A tryptophan on a β-strand stood out at the binding site on NADPH-dependent 7-cyano-7-deazaguanine reductase from a Planctomycetota bacterium. It shared the site with a proline, a leucine, a methionine and a phenylalanine, and with several arginines that gave the surface positive charge. The binder was a helical miniprotein of 69 residues. Every structure and outcome described here was predicted computationally, and none was tested by experiment.

Target sequence: MARARSSAQTSKSTSRTGKHLPSATLGKRRDTPFTYAPKLLEAVPLSTSREFVCDRMWVSNNCLRFTSLCPVTGQPDWADIYLNYIPATQLVESKSFKEYLGSFRMHGDFHEDVCRIICDDLVRLLAPRYLEVIGQFDSRGSIAIWPFVQYAEPSDEAMQKLLSDRLSGYAPGKYAPQYPRTV

Starting binder: GIELVREALRRFGDDENVRELAEFLIRYAREAGDEFEDEEELEELIRERIEYHAKVQGNPALARWLAEN

Here is the predicted structure of the unmutated complex.
Amino acid sequence: MARARSSAQTSKSTSRTGKHLPSATLGKRRDTPFTYAPKLLEAVPLSTSREFVCDRMWVSNNCLRFTSLCPVTGQPDWADIYLNYIPATQLVESKSFKEYLGSFRMHGDFHEDVCRIICDDLVRLLAPRYLEVIGQFDSRGSIAIWPFVQYAEPSDEAMQKLLSDRLSGYAPGKYAPQYPRTV
Amino acid sequence: GIELVREALRRFGDDENVRELAEFLIRYAREAGDEFEDEEELEELIRERIEYHAKVQGNPALARWLAEN
């Protein structure tokens, strides 16, 4: 069962109905839930306002402050999560992606499954040509687990070749984007 | 918020599980606190993390501390 703490949110109106939220007597409810919420993800279409000749692109979204929970011990997990993808027709909306990742703050799962869940959720939303999720979790018990999860559209021969090349060229544990975290 | 976590560390820091949780929460609040809408939202996450740890670990000291605060 993947929804241990979502019951209170499903029976009531959401704070996402806009800035006309009722009085302060509703307590301390937040716009961004801490309970796994894949429905927060939103897609936006690629612009069709002009014909682009260069219409294949990498898009990277990096989350450097991701946290979830160990499902066995309840201890905190901390990770950098890197999303890299080549869109077909849809981009993930960046604020919704931030809120979606924040919904893992009380989610307990293994590191490998967290990355697979994120990958699956994005693939279902975006139907991308290619997508990968790289998680780099802080060490626990002297072990740091860094999953690398890939997807390429099965009927896209160019992206299937990219998937194979990307896998062959990936040096496990050596993904490190070159940019300062504090800029 | 973060002062409550530091108090828990002072009172219960001999418990390795409490220490690990408290040290994470102190670091996370320092490094990621600006991603929250306000201090109240961060404090809510901190409380939910402590409650989760108390329930999963069965830690009665954390349960009493939550009742006090």

The starting binder met the target mainly through its second and third helices. Helix 2 laid L21, F24 and Y28 across the patch around target P76 and W78, while its acidic residues paired with target R65, R105 and R140. Binder F36, in the connecting loop, joined L45 of helix 3 against target F34 and R105. From there, helix 3 ran past target M106 and L69 to T73.

The first mutant, N17S in binder helix 2, ranked higher than the starting design and became the incumbent, the design on which further substitutions were made. The asparagine had hydrogen-bonded to target Q75, and serine kept that partner through a backbone hydrogen bond. The binder also shifted, pairing its D38 with target R30 and bringing its V56 against target T73. The shorter side chain may have let the helices settle into a better fit.

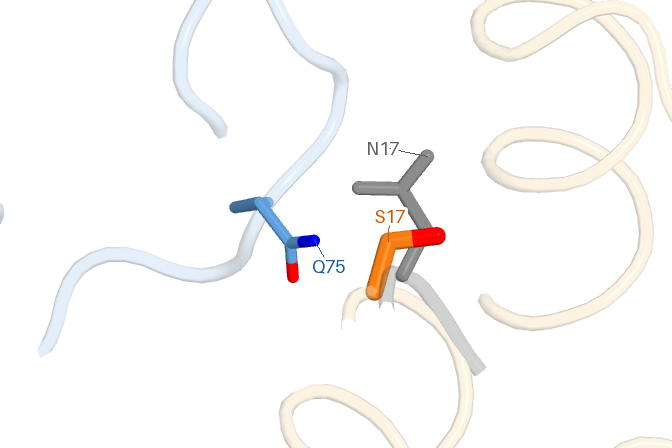
N17S beside target Q75, with the old side chain in gray, the new one in orange and the target residue in blue. Here and below, any dashes link polar atoms that lie close in one sampled model; a bond that most other predictions lack is treated as absent in the text.

With L45D, in binder helix 3, the modelled interaction got weaker. Leucine had nestled among target F34, R105 and M106, whereas aspartate formed only a salt bridge to R105. The binder moved and picked up some contacts elsewhere, but its F36 left target R105, and its D38 and E40 parted from target R30. A new charge pair apparently could not repay the loss of nonpolar packing, so leucine stayed.

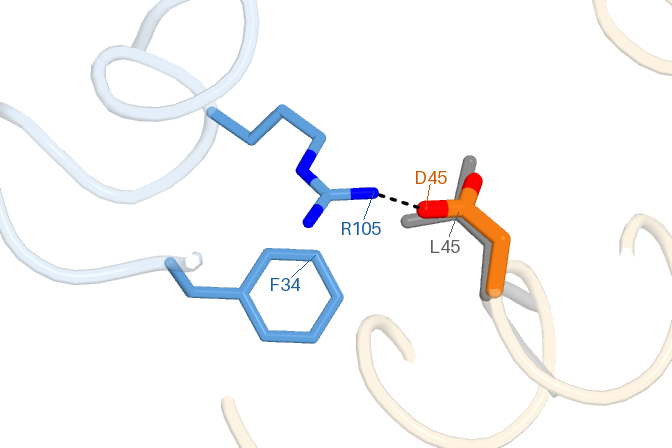
L45D with target F34 and R105, the old binder superimposed on the new pose.

S17L scored far below the incumbent. Serine had made the backbone hydrogen bond to target Q75, but with leucine the binder could not be placed reliably, leaving no new contacts to inspect. Taken with N17S, this suggested that the spot suited a small polar residue and had little room for a branched, greasy one.

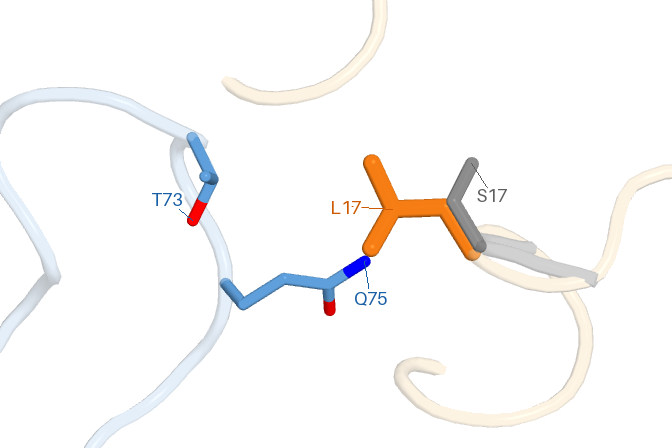
S17L overlaid on the earlier pose, near target T73 and Q75.

E40Y, in binder helix 3, was predicted to weaken binding greatly. The glutamate had formed a salt bridge with target R30, which a neutral tyrosine could not reproduce, and the mutant had no dependable binding mode. The lost charge may have contributed, although the bulk of the ring was an equally possible cause.

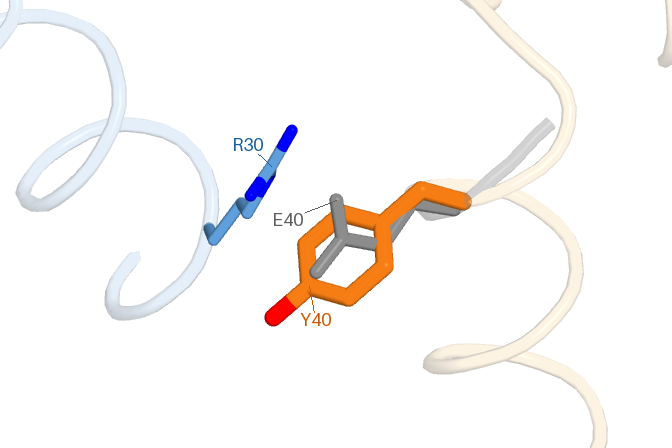
E40Y and target R30, with the mutant placed on the earlier pose.

The helix 2 substitution L21Y ranked much lower than the incumbent. Leucine had rested against target P76, a natural nonpolar partner, and with tyrosine the arrangement of the complex became uncertain. A longer, rigid ring tipped with a hydroxyl probably did not fit the space between the helix and the target strand.

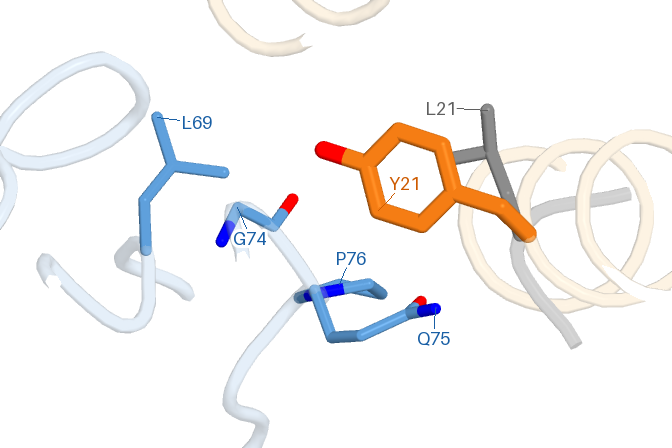
L21Y overlaid on the earlier pose, among target L69, G74, Q75 and P76.

Y28E, further along the same helix, made the modelled interaction much weaker. Tyrosine had covered target T67 and W78, and no trustworthy pose emerged with glutamate. The likely cost was exchanging a broad aromatic face for a carboxylate, which is expensive to strip of water beside a tryptophan, even with arginines nearby.

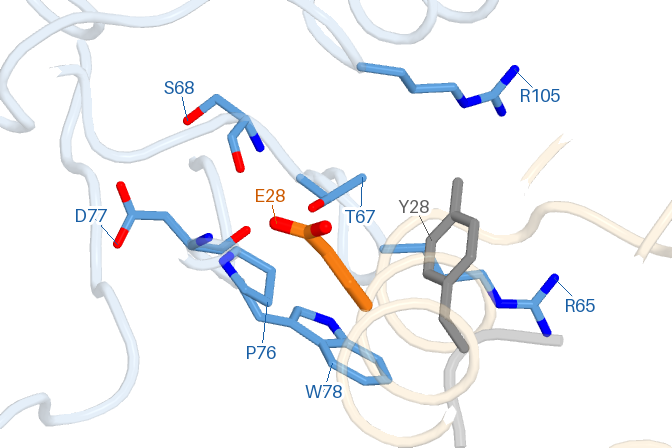
Y28E set on the earlier pose, with target residues including R65, T67, W78 and R105.

In binder helix 3, E41Y scored far below the incumbent. The glutamate had lain against target F34. Tyrosine might in principle have stacked on that ring, but the prediction settled on no clear placement for the binder. The old contact alone did not explain so large a drop.

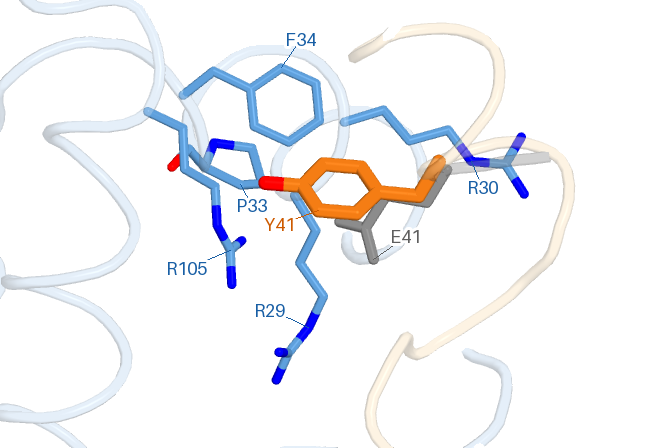
E41Y on the earlier pose, surrounded by target R29, R30, P33, F34 and R105.

Q57L, also in helix 3, was predicted to weaken binding sharply. Glutamine had hydrogen-bonded to the backbone of target T73, whereas leucine, with no polar group on its side chain, only grazed that residue. The binder shifted, its V56 came away from T73, and its D38 and E40 lost their salt bridges to target R30. The hydrogen bond seemed to have helped hold the whole helix in register.

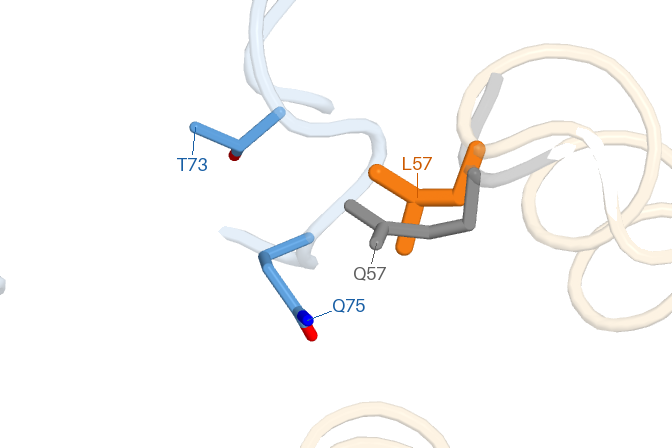
Q57L near target T73 and Q75, with the old binder aligned to the new pose.

The mutant E31Q ranked far lower. In binder helix 2, the glutamate had made a backbone hydrogen bond with target R65 and leaned on target W78, and with glutamine the binder's position could not be resolved. Because the two side chains have nearly the same shape, those contacts did not account for the result. Negative charge near R65 may have mattered even without a salt bridge.

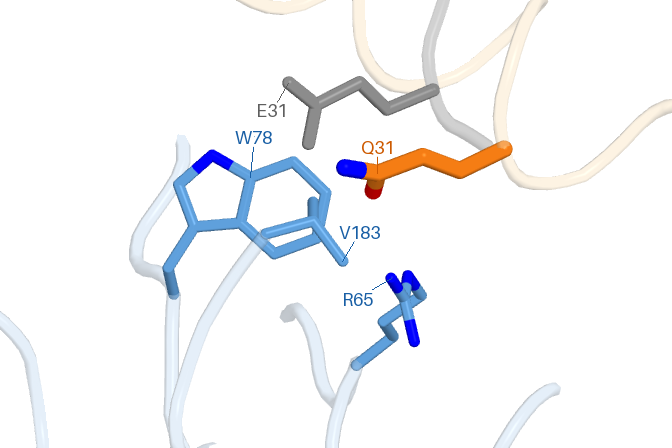
E31Q with target R65, W78 and V183.

H53F, in binder helix 3, was predicted to strengthen binding and joined N17S in the incumbent. Histidine had by this stage only brushed target G74 and Q75, while phenylalanine sat properly against both. A larger, less polar ring plausibly suited the exposed backbone at a glycine. The accompanying shift separated binder D38 and E40 from target R30, and binder R49 from target M106. The R30 salt bridges therefore looked dispensable in this pose, which cast doubt on a lost bridge as the whole explanation for E40Y.

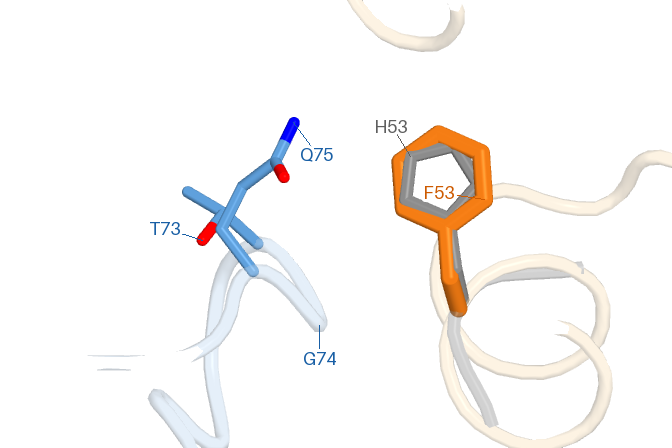
H53F beside target T73, G74 and Q75, with the old binder superimposed on the new pose.

R49W, a turn earlier in the helix, scored below the new incumbent. Arginine had hydrogen-bonded to target T67 and the backbone of target R105 while lying along T67, L69 and P76. Tryptophan kept that packing and the backbone bond and added packing with target R105 and M106, but lost the hydrogen bond to T67. Elsewhere, binder Y28 gained a hydrogen bond to target R105, and binder F24 lost touch with target D77. The added surface seemed worth less than arginine's ability to bridge polar groups.

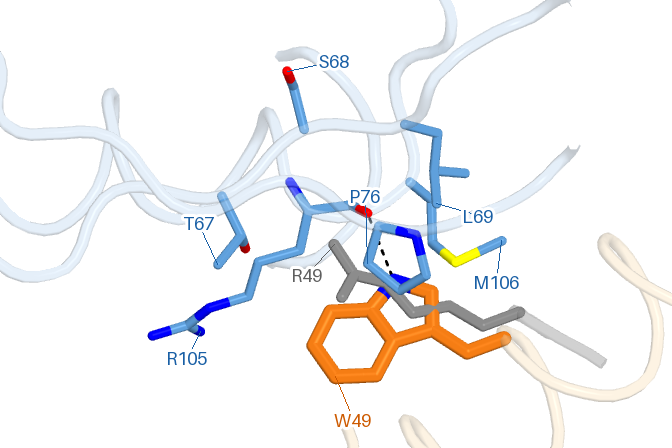
R49W among target T67, S68, L69, P76, R105 and M106.

Y28F left the ranking essentially unchanged, and tyrosine was retained. Phenylalanine covered target T67 and W78 just as tyrosine had. Read alongside Y28E, this pointed to the aromatic ring as the useful part of the residue, with the hydroxyl adding little.

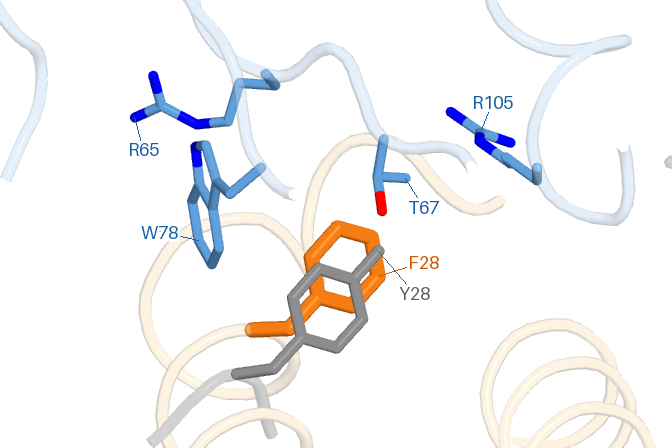
Y28F with target R65, T67, W78 and R105.

E44L, in binder helix 3, scored about level with the incumbent and was not carried forward. Glutamate and leucine both touched target F34. The carbon atoms of the glutamate side chain may already have supplied what this contact could offer.

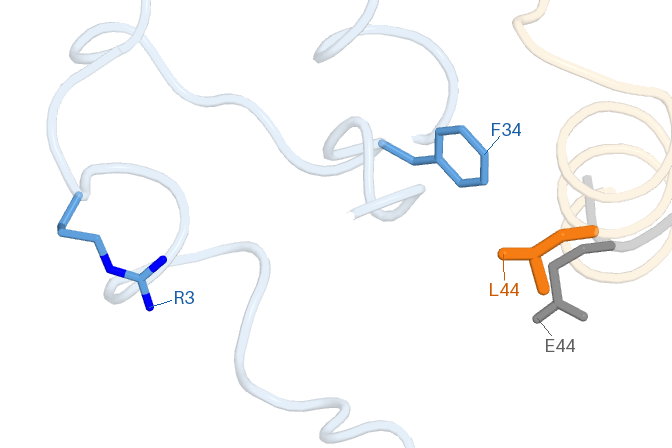
E44L shown with target R3 and F34.

The modelled interaction got far weaker with R27V, in binder helix 2. Arginine had stretched across target W78 and formed a salt bridge with target D138, and the valine mutant found no convincing pose. Valine lacks both the reach and the charge for that role, and its β-branched side chain is less comfortable in a helix. Any of these could have contributed.

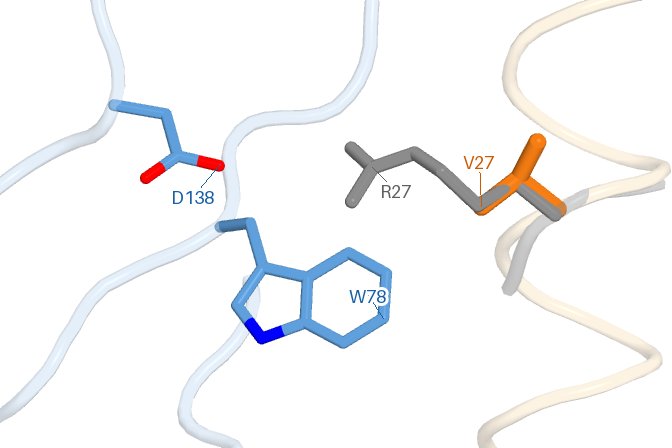
R27V overlaid on the earlier pose, next to target W78 and D138.

E48M, in binder helix 3, ranked higher and was added to N17S+H53F as the new incumbent. Glutamate had contacted target M106, and methionine kept that contact while also reaching target F34. A flexible, uncharged side chain probably matched these nonpolar neighbours better, extending the patch already occupied by binder L45.

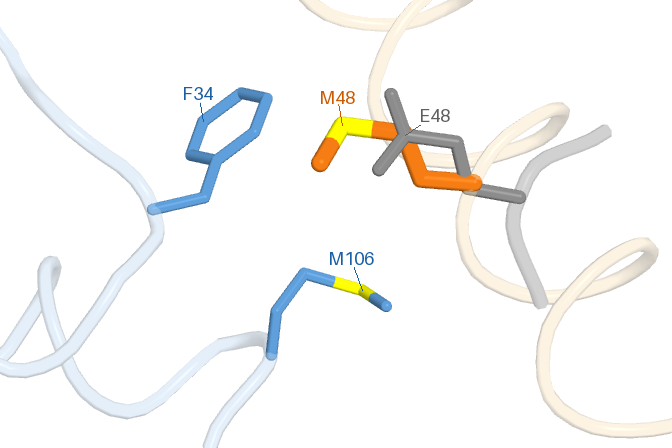
E48M with target F34 and M106.

R49W was tried again, now alongside M48, and was again predicted to weaken binding. Like arginine, tryptophan lay against target L69 and P76 and hydrogen-bonded to the backbone of target R105. It gained packing with R105 and M106, but this time lost target T67 altogether. The missing hydrogen bond to T67 was common to both attempts, which made it a plausible cause.

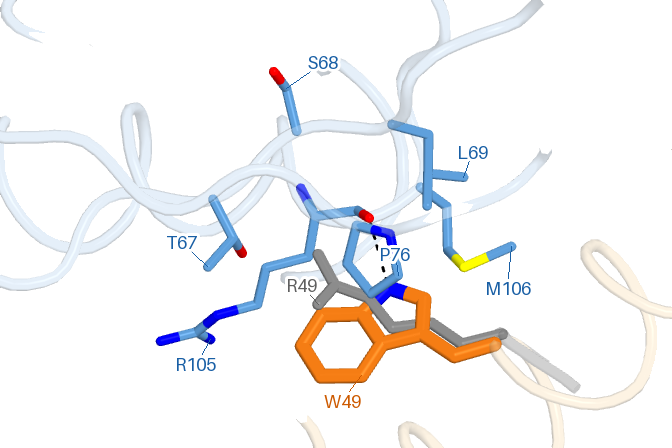
R49W in the M48 background, with target T67, S68, L69, P76, R105 and M106.

F36E, in the loop between binder helices 2 and 3, scored below the incumbent. Phenylalanine had pressed against target F34 and R105, whereas glutamate made no lasting contact with the target. The binder shifted, breaking the salt bridges from its D34 to target R65 and from its E35 to target R105. The ring appeared to anchor the loop and so position the acidic residues beside it.

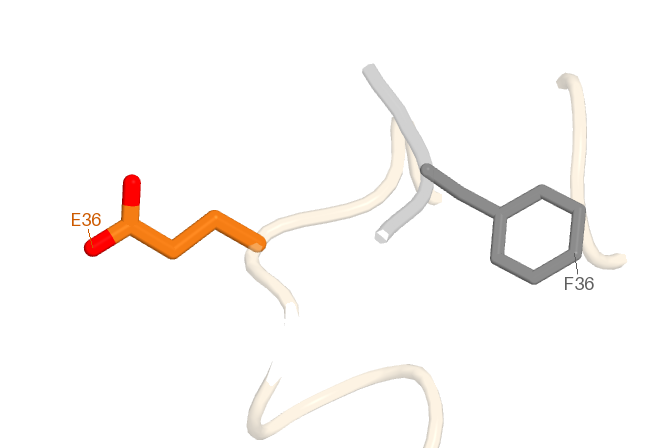
F36E with the old binder aligned to the new pose and no target residue near enough to draw.

The best design overall was N17S+E48M+H53F. It ranked far higher than the starting binder, and its interface was predicted with confidence.

Final binder: GIELVREALRRFGDDESVRELAEFLIRYAREAGDEFEDEEELEELIRMRIEYFAKVQGNPALARWLAEN

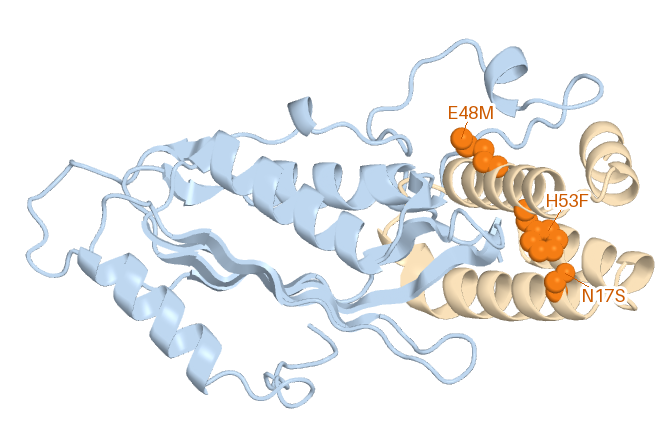
The whole final complex, with the target in pale blue, the binder in pale orange and the side chains that differ from the start as orange spheres.

The predictions favored a binder that covered both nonpolar patches of this target. Around target P76 and W78, that meant leucine at binder position 21 and an aromatic ring at 28, either tyrosine or phenylalanine, alongside F24, which was never varied. Around target F34 and M106, it meant phenylalanine at 36, leucine at 45 and methionine at 48, while position 44 accepted glutamate or leucine equally. Along target T73 to Q75, the preferred binder residues were a small serine at 17, phenylalanine at 53 and a glutamine at 57 able to hydrogen-bond to the backbone.

They also favored keeping charged residues around that packing: arginine at binder position 27 to span target W78 and D138, arginine at 49 to link target T67 with the backbone of R105, and glutamate at 31 near target R65. The changes they disfavored were acids in place of the packing residues at binder positions 28, 36 and 45, extra bulk at 17 and 21, and replacements that removed a charge or hydrogen bond at 27, 31, 49 or 57. Tyrosine in place of glutamate at 40 or 41 was also strongly disfavored, for reasons the contacts left unclear.